Side-chain replacements in an antibody Fv directed at a bacterial regulator

The target is a predicted transcriptional regulator from the Terrabacteria group.

Target sequence (residues cited without a prefix): MQTSPTTQVKLGLRIKDLREERGLSQYACAPLLKVSRTYLADLECGRRNVSLARLASIAEGFGITLEELFKGL

Starting Fv (heavy chain H: and light chain L:, each numbered sequentially): VH: QVQLQQSGPRLVRPSQTLSLTCAISGDSVSNEEMYGSWIRQSPSRGLEWLGRTGYYDDWLNDYAVSVKSRITVNPDTSRNQFTLQLNSVTPEDTALYYCARELDSYYSSYIDYWGQGTLVTVSS VL: QSALTQPASVSGSPGQSITISCTGTSSDIGYYDYVSWYQQHPDKAPKVLLYDVSNRPSGVSSRFSGSKSGNTASLTISGLQAEDQADYHCSSLTVSYEWVFGGGTKLTVL

The predicted pose of the binder on its target:
């Protein structure tokens, strides 16, 4: 099932903001989030339909909760 | 050890669909760190990446812009295979076609194992 | 037209070193460090020699080394041997997540 393009874009921008706040390149950030650099780039551009399990892993990688990850969405 | 074995017809008429199959051993087509890719080689264009399929949260397909309107690459998890379909072929699609394993991990992205190649001729 | 430019041919004598260049645009090769090199003997499929600019897969001789500066990647083969005579292809992942290849370089060992 495809999520709304608006939701995917907003999530991508949120993840990009979280990465940039920590001063991380996509190269340095991708291993932290346990995703490939190409997946991370697609994710930030809103092109990926991210599973709940992956979202939980991303939040853990940033050291935040899922609630914090979705802040402002 | 990873091996890729190709199969499919070697002669295709113009306007028809070119179809090839790649069987993988030593890895799974649904492994999140791998994509099944197709690359072709001709004297005039050299090596040309055509597209990929892979599983990363869901099934993903990416296609080269040059063939995007005519190409489909699909997995077959029950047979551990992936396929190439290229529609509306012309003689310019005559080439040596390779399937390949593309790795995409936290740190690395590259193509590491290639099938044996299938020379497909498009002619009347 | 290949997206990446390689010399059409290079030659060297046994024991010498040679370098093959691979140049493209910033979007084709300058953005990521996902540059690979492939060796292809006649009538054989390509075989990966280097990935991520300079990493060697297990089983590839340390005589093969790679580097990248800006939009140009280089493959260096030291201690040339007769079996190094082959075609060499570079590739890179573009900003659009497509693989692009060089036109290939034919290495002759004299």

All structures and binding outcomes described here come from computational prediction, and none is measured.

1. I would call H:D104G + L:D33E a loss for predicted binding relative to the template, the best design so far and at this point the starting Fv. In CDR-H3, H:Asp104 hydrogen-bonds to Ser36 and Thr38, whereas L:Asp33 in CDR-L1 has no stable contact. The mutant cannot be placed reliably on the target. Removal of a carboxylate suited to these hydroxyl-bearing residues is a plausible cause, although the replacements are not separated.

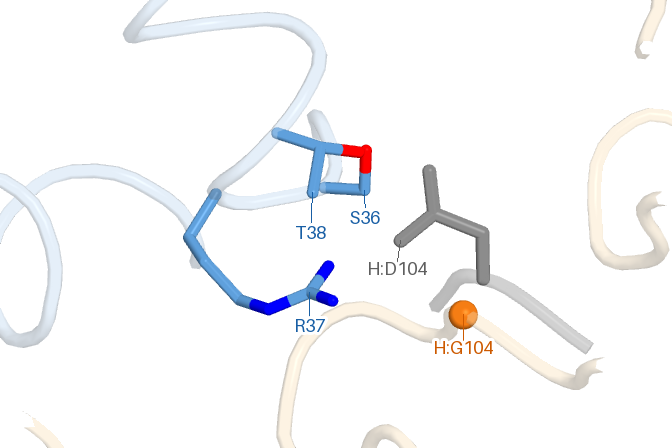
The H:D104G site with Ser36, Arg37 and Thr38, showing the old side chain in gray, the new residue in orange and target residues in blue. Only one of the repeated predictions is pictured each time, with dashes for its possible hydrogen bonds; the discussion ignores those that don't recur across predictions.

2. H:Y56E registers as a predicted regression from the template. H:Tyr56, in CDR-H2, lies against Tyr39 and Arg54 and hydrogen-bonds to the Ser36 backbone. With glutamate, no dependable binding mode emerges. A nearby arginine is apparently not enough to make an acid suitable here.

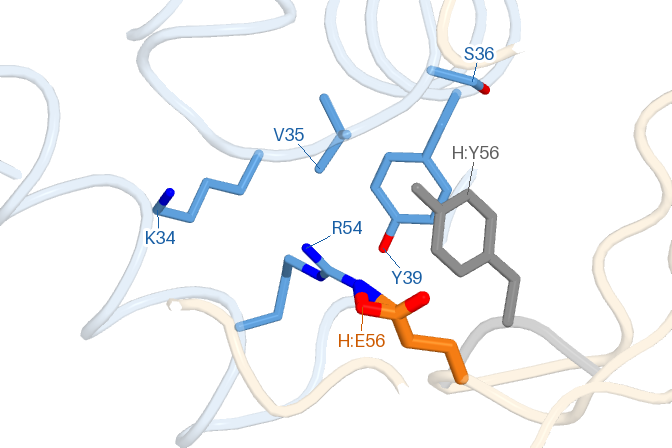
H:Y56E among Lys34, Val35, Ser36, Tyr39 and Arg54.

3. The H:L60W mutant is expected to bind about as strongly as the template, which is retained. H:Leu60, in CDR-H2, rests against Arg48, and tryptophan extends the contact to Arg47. The site has room for a large ring, but the added surface brings no evident benefit.

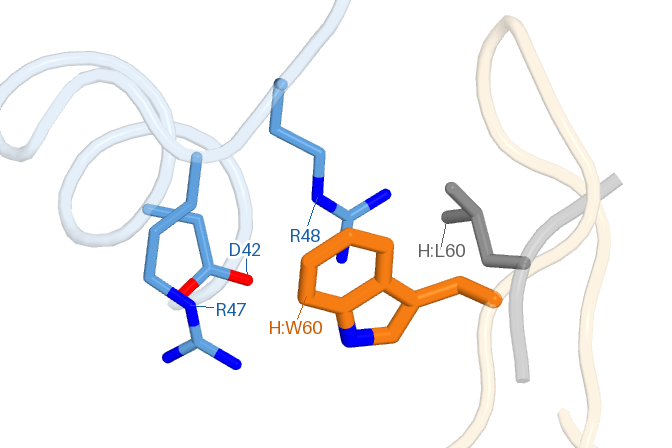
H:L60W beside Asp42, Arg47 and Arg48.

4. By the model's reckoning, the H:S105P mutant is a weaker binder than the template. H:Ser105 only grazes Ser36 and Arg37, yet with proline the placement of the Fv becomes uncertain. Proline restricts the backbone and may distort CDR-H3 next to H:Asp104.

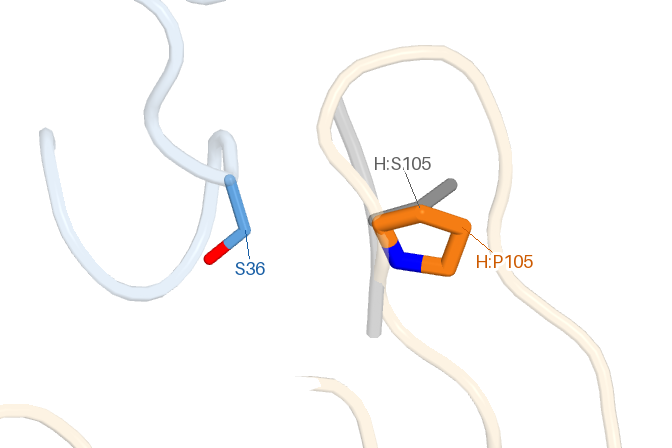
H:S105P near Ser36.

5. I would count H:L60Y + L:Y97N a gain for predicted binding, and it becomes the template. H:Tyr60 lies against Arg48 as leucine does. In CDR-L3, L:Tyr97 contacts Thr38 and Ala41, whereas asparagine keeps the Thr38 contact and hydrogen-bonds to Arg37 and the Thr38 backbone. L:Tyr34 also comes to rest on Tyr27. The new amide bonds offer a likely explanation, but this pair alone cannot assign the credit.

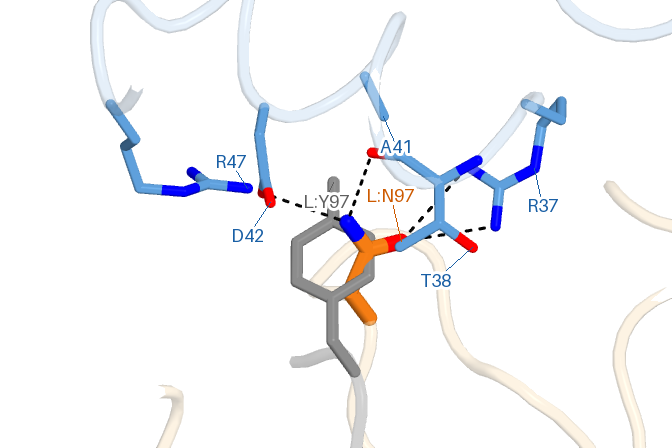
L:Y97N with Arg37, Thr38, Ala41, Asp42 and Arg47.

6. H:S105T + L:D33V enters as a computed improvement on the template, and both replacements are carried forward. Threonine, like serine, only brushes Ser36 and Arg37. L:Asp33 scarcely reaches Tyr27, whereas valine sits against it and hydrogen-bonds to it through the binder backbone; L:Tyr32 meanwhile loses contact with Arg37. A nonpolar neighbour may suit the Tyr27 ring better than a carboxylate, though the threonine could also contribute.

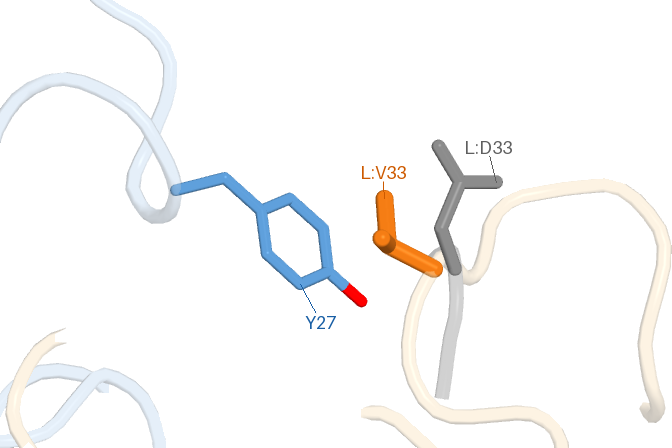
L:D33V next to Tyr27.

7. The H:Y107D + L:N97S mutant is predicted to bind far less strongly than the template. H:Tyr107 in CDR-H3 covers Pro31, while aspartate finds no lasting partner. L:Asn97, which in this template also bonds to Asp42, gives way to a serine that retains only the Arg37 bond. L:Tyr32 gains contact with Tyr27, but L:Val33 loses its bond there. Either the missing ring or the shortened polar side chain could be responsible.

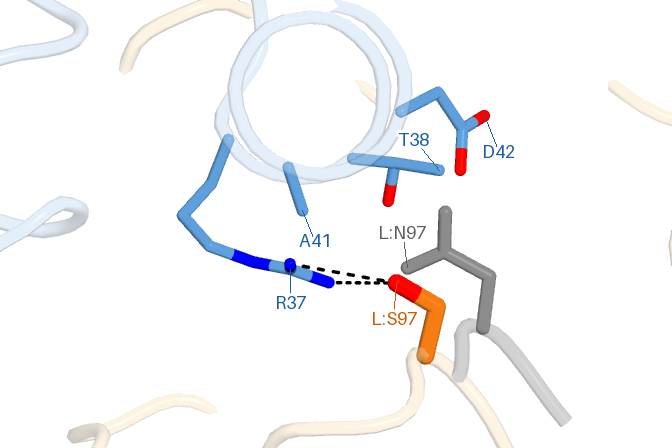
L:N97S with Arg37, Thr38, Ala41 and Asp42.

8. As modelled, the H:Y56K mutant is a far stronger binder than the template and takes its place. Lysine gives up the tyrosine's contacts with Ser36 and Arg54, stays against Tyr39 and bonds to Arg48 through its own backbone. H:Tyr35 gains a hydrogen bond to Thr38 and H:Asp104 settles against that residue, while H:Tyr60 loses a bond to Asp42. Lysine forms no salt bridge with the target, so the benefit may lie in a better seating of its neighbours. The contacts do not explain why glutamate, also flexible, behaves so differently.

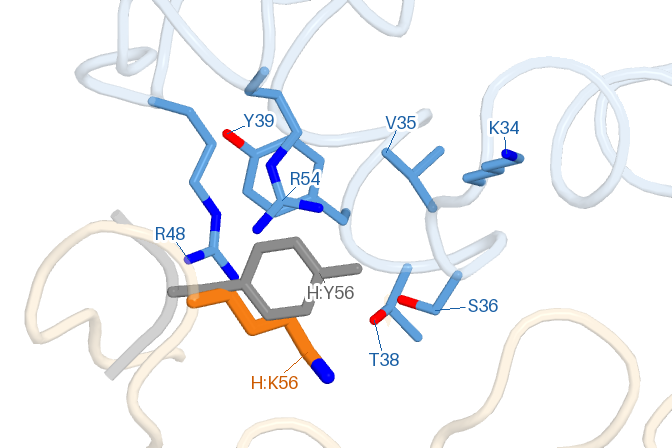
H:Y56K amid Ser36, Thr38, Tyr39, Arg48 and Arg54.

9. I would judge H:Y60K + H:D104T a large loss for predicted binding. In the template, H:Tyr60 lies across Asp42, Arg47 and Arg48 and hydrogen-bonds to Arg47, while H:Asp104 holds Ser36 and Thr38. The mutant yields no trustworthy complex. Lysine may be repelled by the arginines, and threonine may fail to reproduce the carboxylate's bonds, but the effects are confounded.

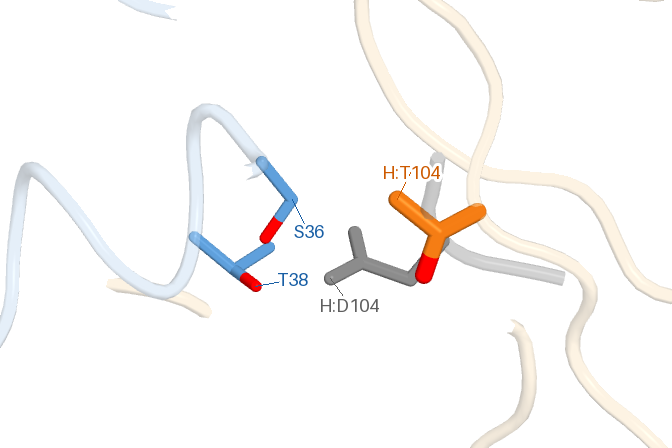
H:D104T near Ser36 and Thr38, with the mutant superimposed on the template's pose.

10. H:K56Y + H:Y60L marks a computed regression from the template. The restored tyrosine contacts Tyr39 and Arg54 but lacks the backbone bond to Arg48, and H:Tyr35 releases Thr38. Leucine still touches Asp42, Arg47 and Arg48 without hydrogen-bonding, and framework residue H:Asp62 gains a salt bridge to Arg47. Given mutant 8, losing the lysine could suffice, so the result does not establish that H:Tyr60 is superior to leucine.

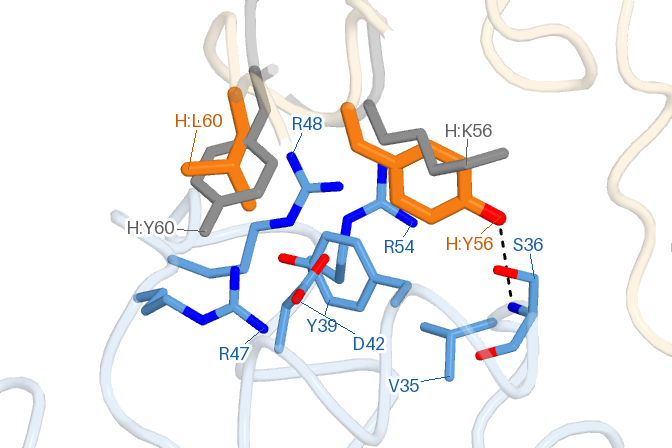
H:K56Y + H:Y60L with Tyr39, Asp42, Arg47, Arg48 and Arg54.

11. The H:D104K mutant is expected to bind much less strongly than the template. The aspartate that bonds to Ser36 and Thr38 is now replaced alone, and no reliable arrangement of the complex results. Lysine is longer, oppositely charged and unable to accept hydrogen bonds with its ammonium group. Together with the glycine and threonine mutants, this suggests a need for a short acceptor such as aspartate.

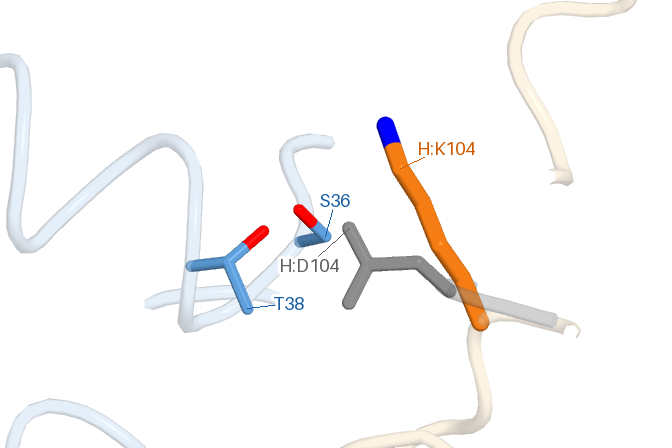
H:D104K near Ser36 and Thr38, with the mutant overlaid on the template's pose.

12. By the model's estimate, the L:N97Y mutant is a far weaker binder than the template. Tyrosine leans on Thr38 and Ala41 but forfeits the hydrogen bonds to Arg37, Asp42 and the Thr38 backbone, and the L:Thr94 backbone releases Arg37. This reversion isolates one replacement from mutant 5. It implies that a compact amide, both donor and acceptor, fits this polar helix face better than a ring.

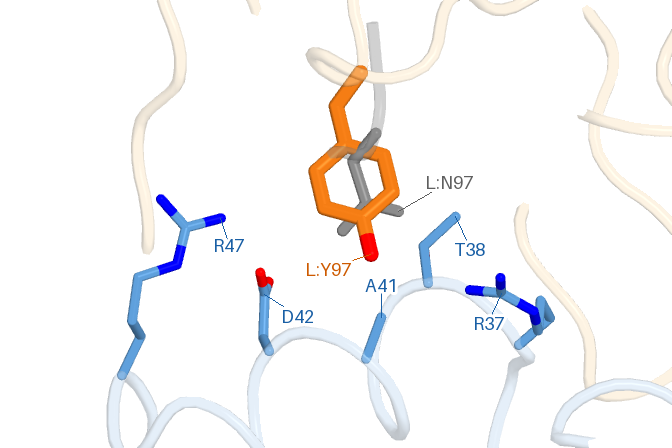
L:N97Y facing Arg37, Thr38, Ala41, Asp42 and Arg47.

13. I would call H:T105Y a setback for predicted binding. Both residues make only glancing contact with Ser36 and Arg37, but the mutant loses the bond between the L:Val33 backbone and Tyr27. As with proline, the effect seems indirect, and a small side chain here may help preserve the arrangement of the loops.

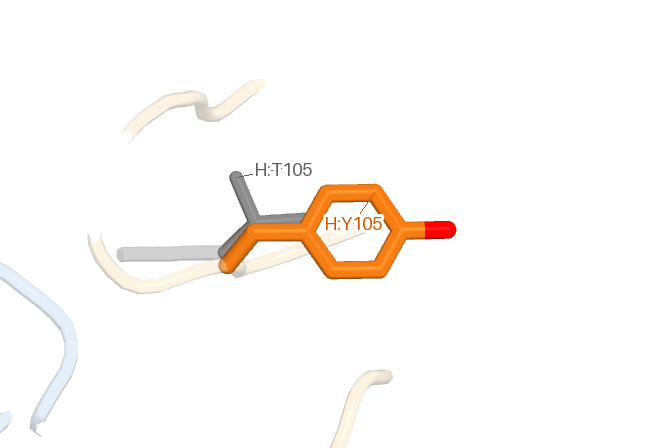
H:T105Y, with no target residue near enough to be drawn.

14. H:K56Y + L:N97S registers as a large predicted regression from the template. Tyrosine recovers its contacts with Ser36 and Arg54 at the expense of the Arg48 bond, while serine lacks the asparagine's hydrogen bonds and merely skims Thr38 and Asp42. Thr38 also loses its bond with H:Tyr35 and its close packing with H:Asp104. A loosened hold around Thr38 is a reasonable interpretation, with each replacement's share unresolved.

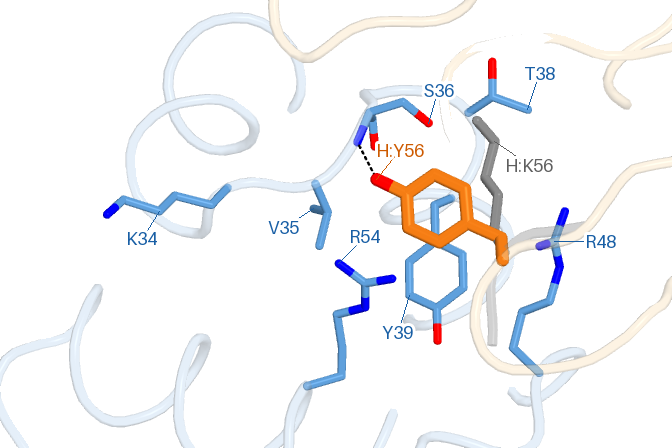
H:K56Y amid Ser36, Thr38, Tyr39, Arg48 and Arg54.

15. The L:T94D mutant is computed to bind far less strongly than the template. L:Thr94, in CDR-L3, bonds to Arg37 through its backbone, whereas aspartate makes no persistent contact despite its complementary charge. The H:Lys56 bond to Arg48 and the packing of H:Tyr60 against Arg47 disappear, as does the close approach of H:Asp62 to the like-charged Asp42. Such scattered changes suggest that the Fv shifts on the target.

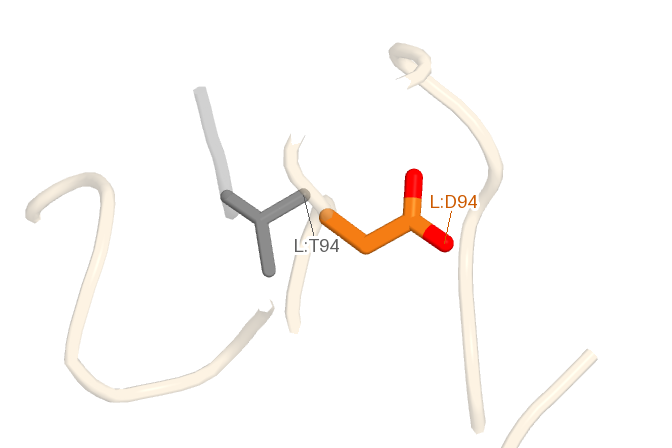
L:T94D, with no target residue within drawing distance.

16. By the model's reckoning, the L:V95E mutant is about as good a binder as the template, and it is not adopted. Valine and glutamate alike lie at the fringe of Gln26, Arg37 and Ala41, and no salt bridge forms. The L:Val33 bond to Tyr27 is lost without evident cost, which cautions against attributing the outcome of mutant 13 to that bond alone.

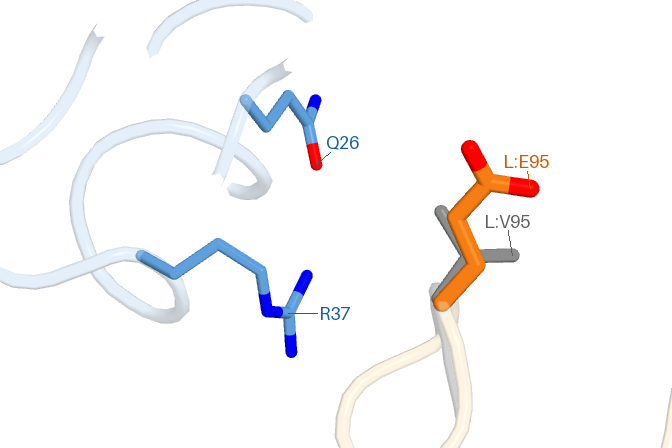
L:V95E near Gln26 and Arg37.

17. I would consider H:D57E roughly neutral for predicted binding, so the template stands. In CDR-H2, either acid hydrogen-bonds to Tyr39 and Ser51 and forms a salt bridge with Arg54. Glutamate no longer lies against Ser51 or bonds to its backbone, and H:Tyr35 and H:Lys56 lose their bonds to Arg48. The conserved carboxylate appears to matter more than its reach, and the Arg48 bond is unlikely to be the whole advantage of H:Lys56.

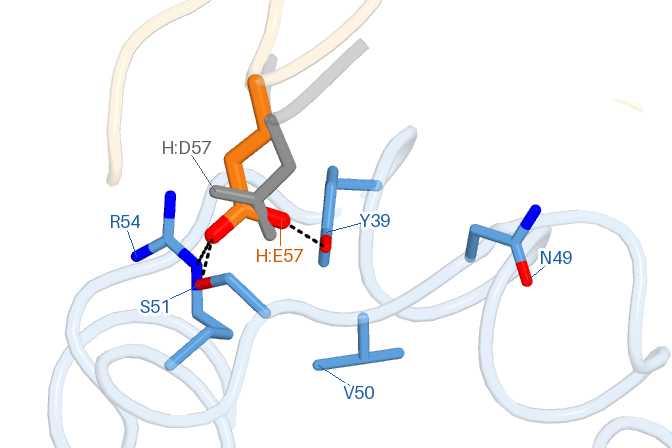
H:D57E with Tyr39, Asn49, Val50, Ser51 and Arg54.

18. H:Y106R + L:L93V enters as a large computed regression from the template. H:Tyr106 in CDR-H3 nestles against Pro31, Lys34 and Val35, whereas arginine instead contacts and hydrogen-bonds to Tyr27. L:Leu93 lightly touches Tyr27, Arg37 and Thr38, and valine grazes only Arg37. H:Asp58 gains a bond to Asn49, but H:Lys56, L:Val33 and L:Thr94 lose their backbone bonds to the target. Uncovering the largely nonpolar Pro31 patch is a plausible cause, although an effect of the valine cannot be excluded.

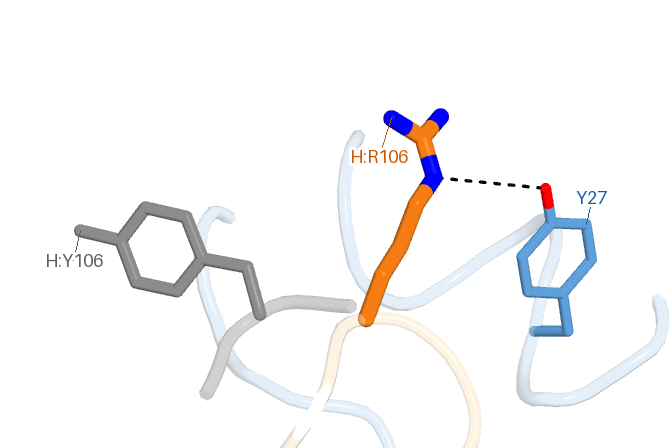
H:Y106R beside Tyr27, with the template binder superimposed on the mutant's pose.

The best design overall is mutant 8, which carries H:Y56K + H:L60Y + H:S105T + L:D33V + L:Y97N. It is predicted to bind far more strongly than the starting Fv, and its interface is modelled with confidence.

Final sequence: VH: QVQLQQSGPRLVRPSQTLSLTCAISGDSVSNEEMYGSWIRQSPSRGLEWLGRTGYKDDWYNDYAVSVKSRITVNPDTSRNQFTLQLNSVTPEDTALYYCARELDTYYSSYIDYWGQGTLVTVSS VL: QSALTQPASVSGSPGQSITISCTGTSSDIGYYVYVSWYQQHPDKAPKVLLYDVSNRPSGVSSRFSGSKSGNTASLTISGLQAEDQADYHCSSLTVSNEWVFGGGTKLTVL

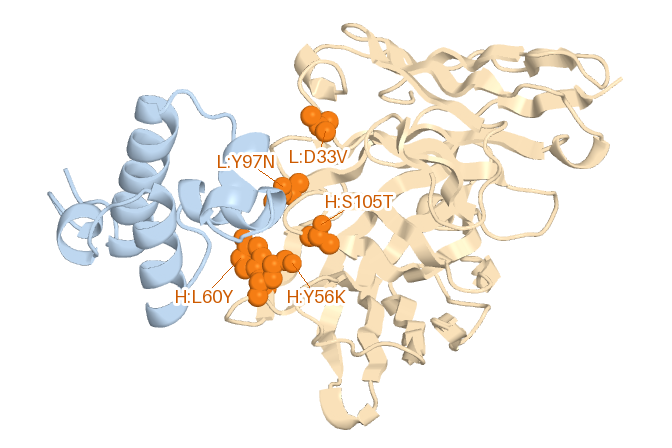
The whole final complex, with the target in pale blue, the binder in pale orange and side chains that differ from the start as orange spheres.

The predictions favour a binder that meets Ser36, Arg37, Thr38 and Asp42 with compact hydrogen-bonding groups. H:Asp104 and L:Asn97 are central, each supported by a single replacement, and H:Tyr35 and the L:Thr94 backbone extend the network. Against Tyr39, H:Lys56 is preferred to tyrosine, and glutamate fares worse than tyrosine. Beside it, the carboxylate of H:Asp57 engages Tyr39, Ser51 and Arg54, and glutamate serves about equally. H:Glu32 also pairs with Arg54 but is untested.

Around this polar centre, the favoured designs place the rings of H:Tyr106 and H:Tyr107 over Pro31, and L:Val33 and L:Tyr34 against Tyr27, although none of these is varied alone. The H:Tyr60 site accommodates large uncharged side chains without a demonstrated preference among them.

The predictions disfavour removing the carboxylate of H:Asp104 or the amide of L:Asn97, placing proline or a bulky ring at H:105 and, less certainly, exchanging the tyrosines at H:60, H:106 and H:107 for charged residues. They also argue against adding acids simply because the target is rich in arginine: an acid brings no benefit at L:95, a predicted loss at H:56 and a large one at L:94.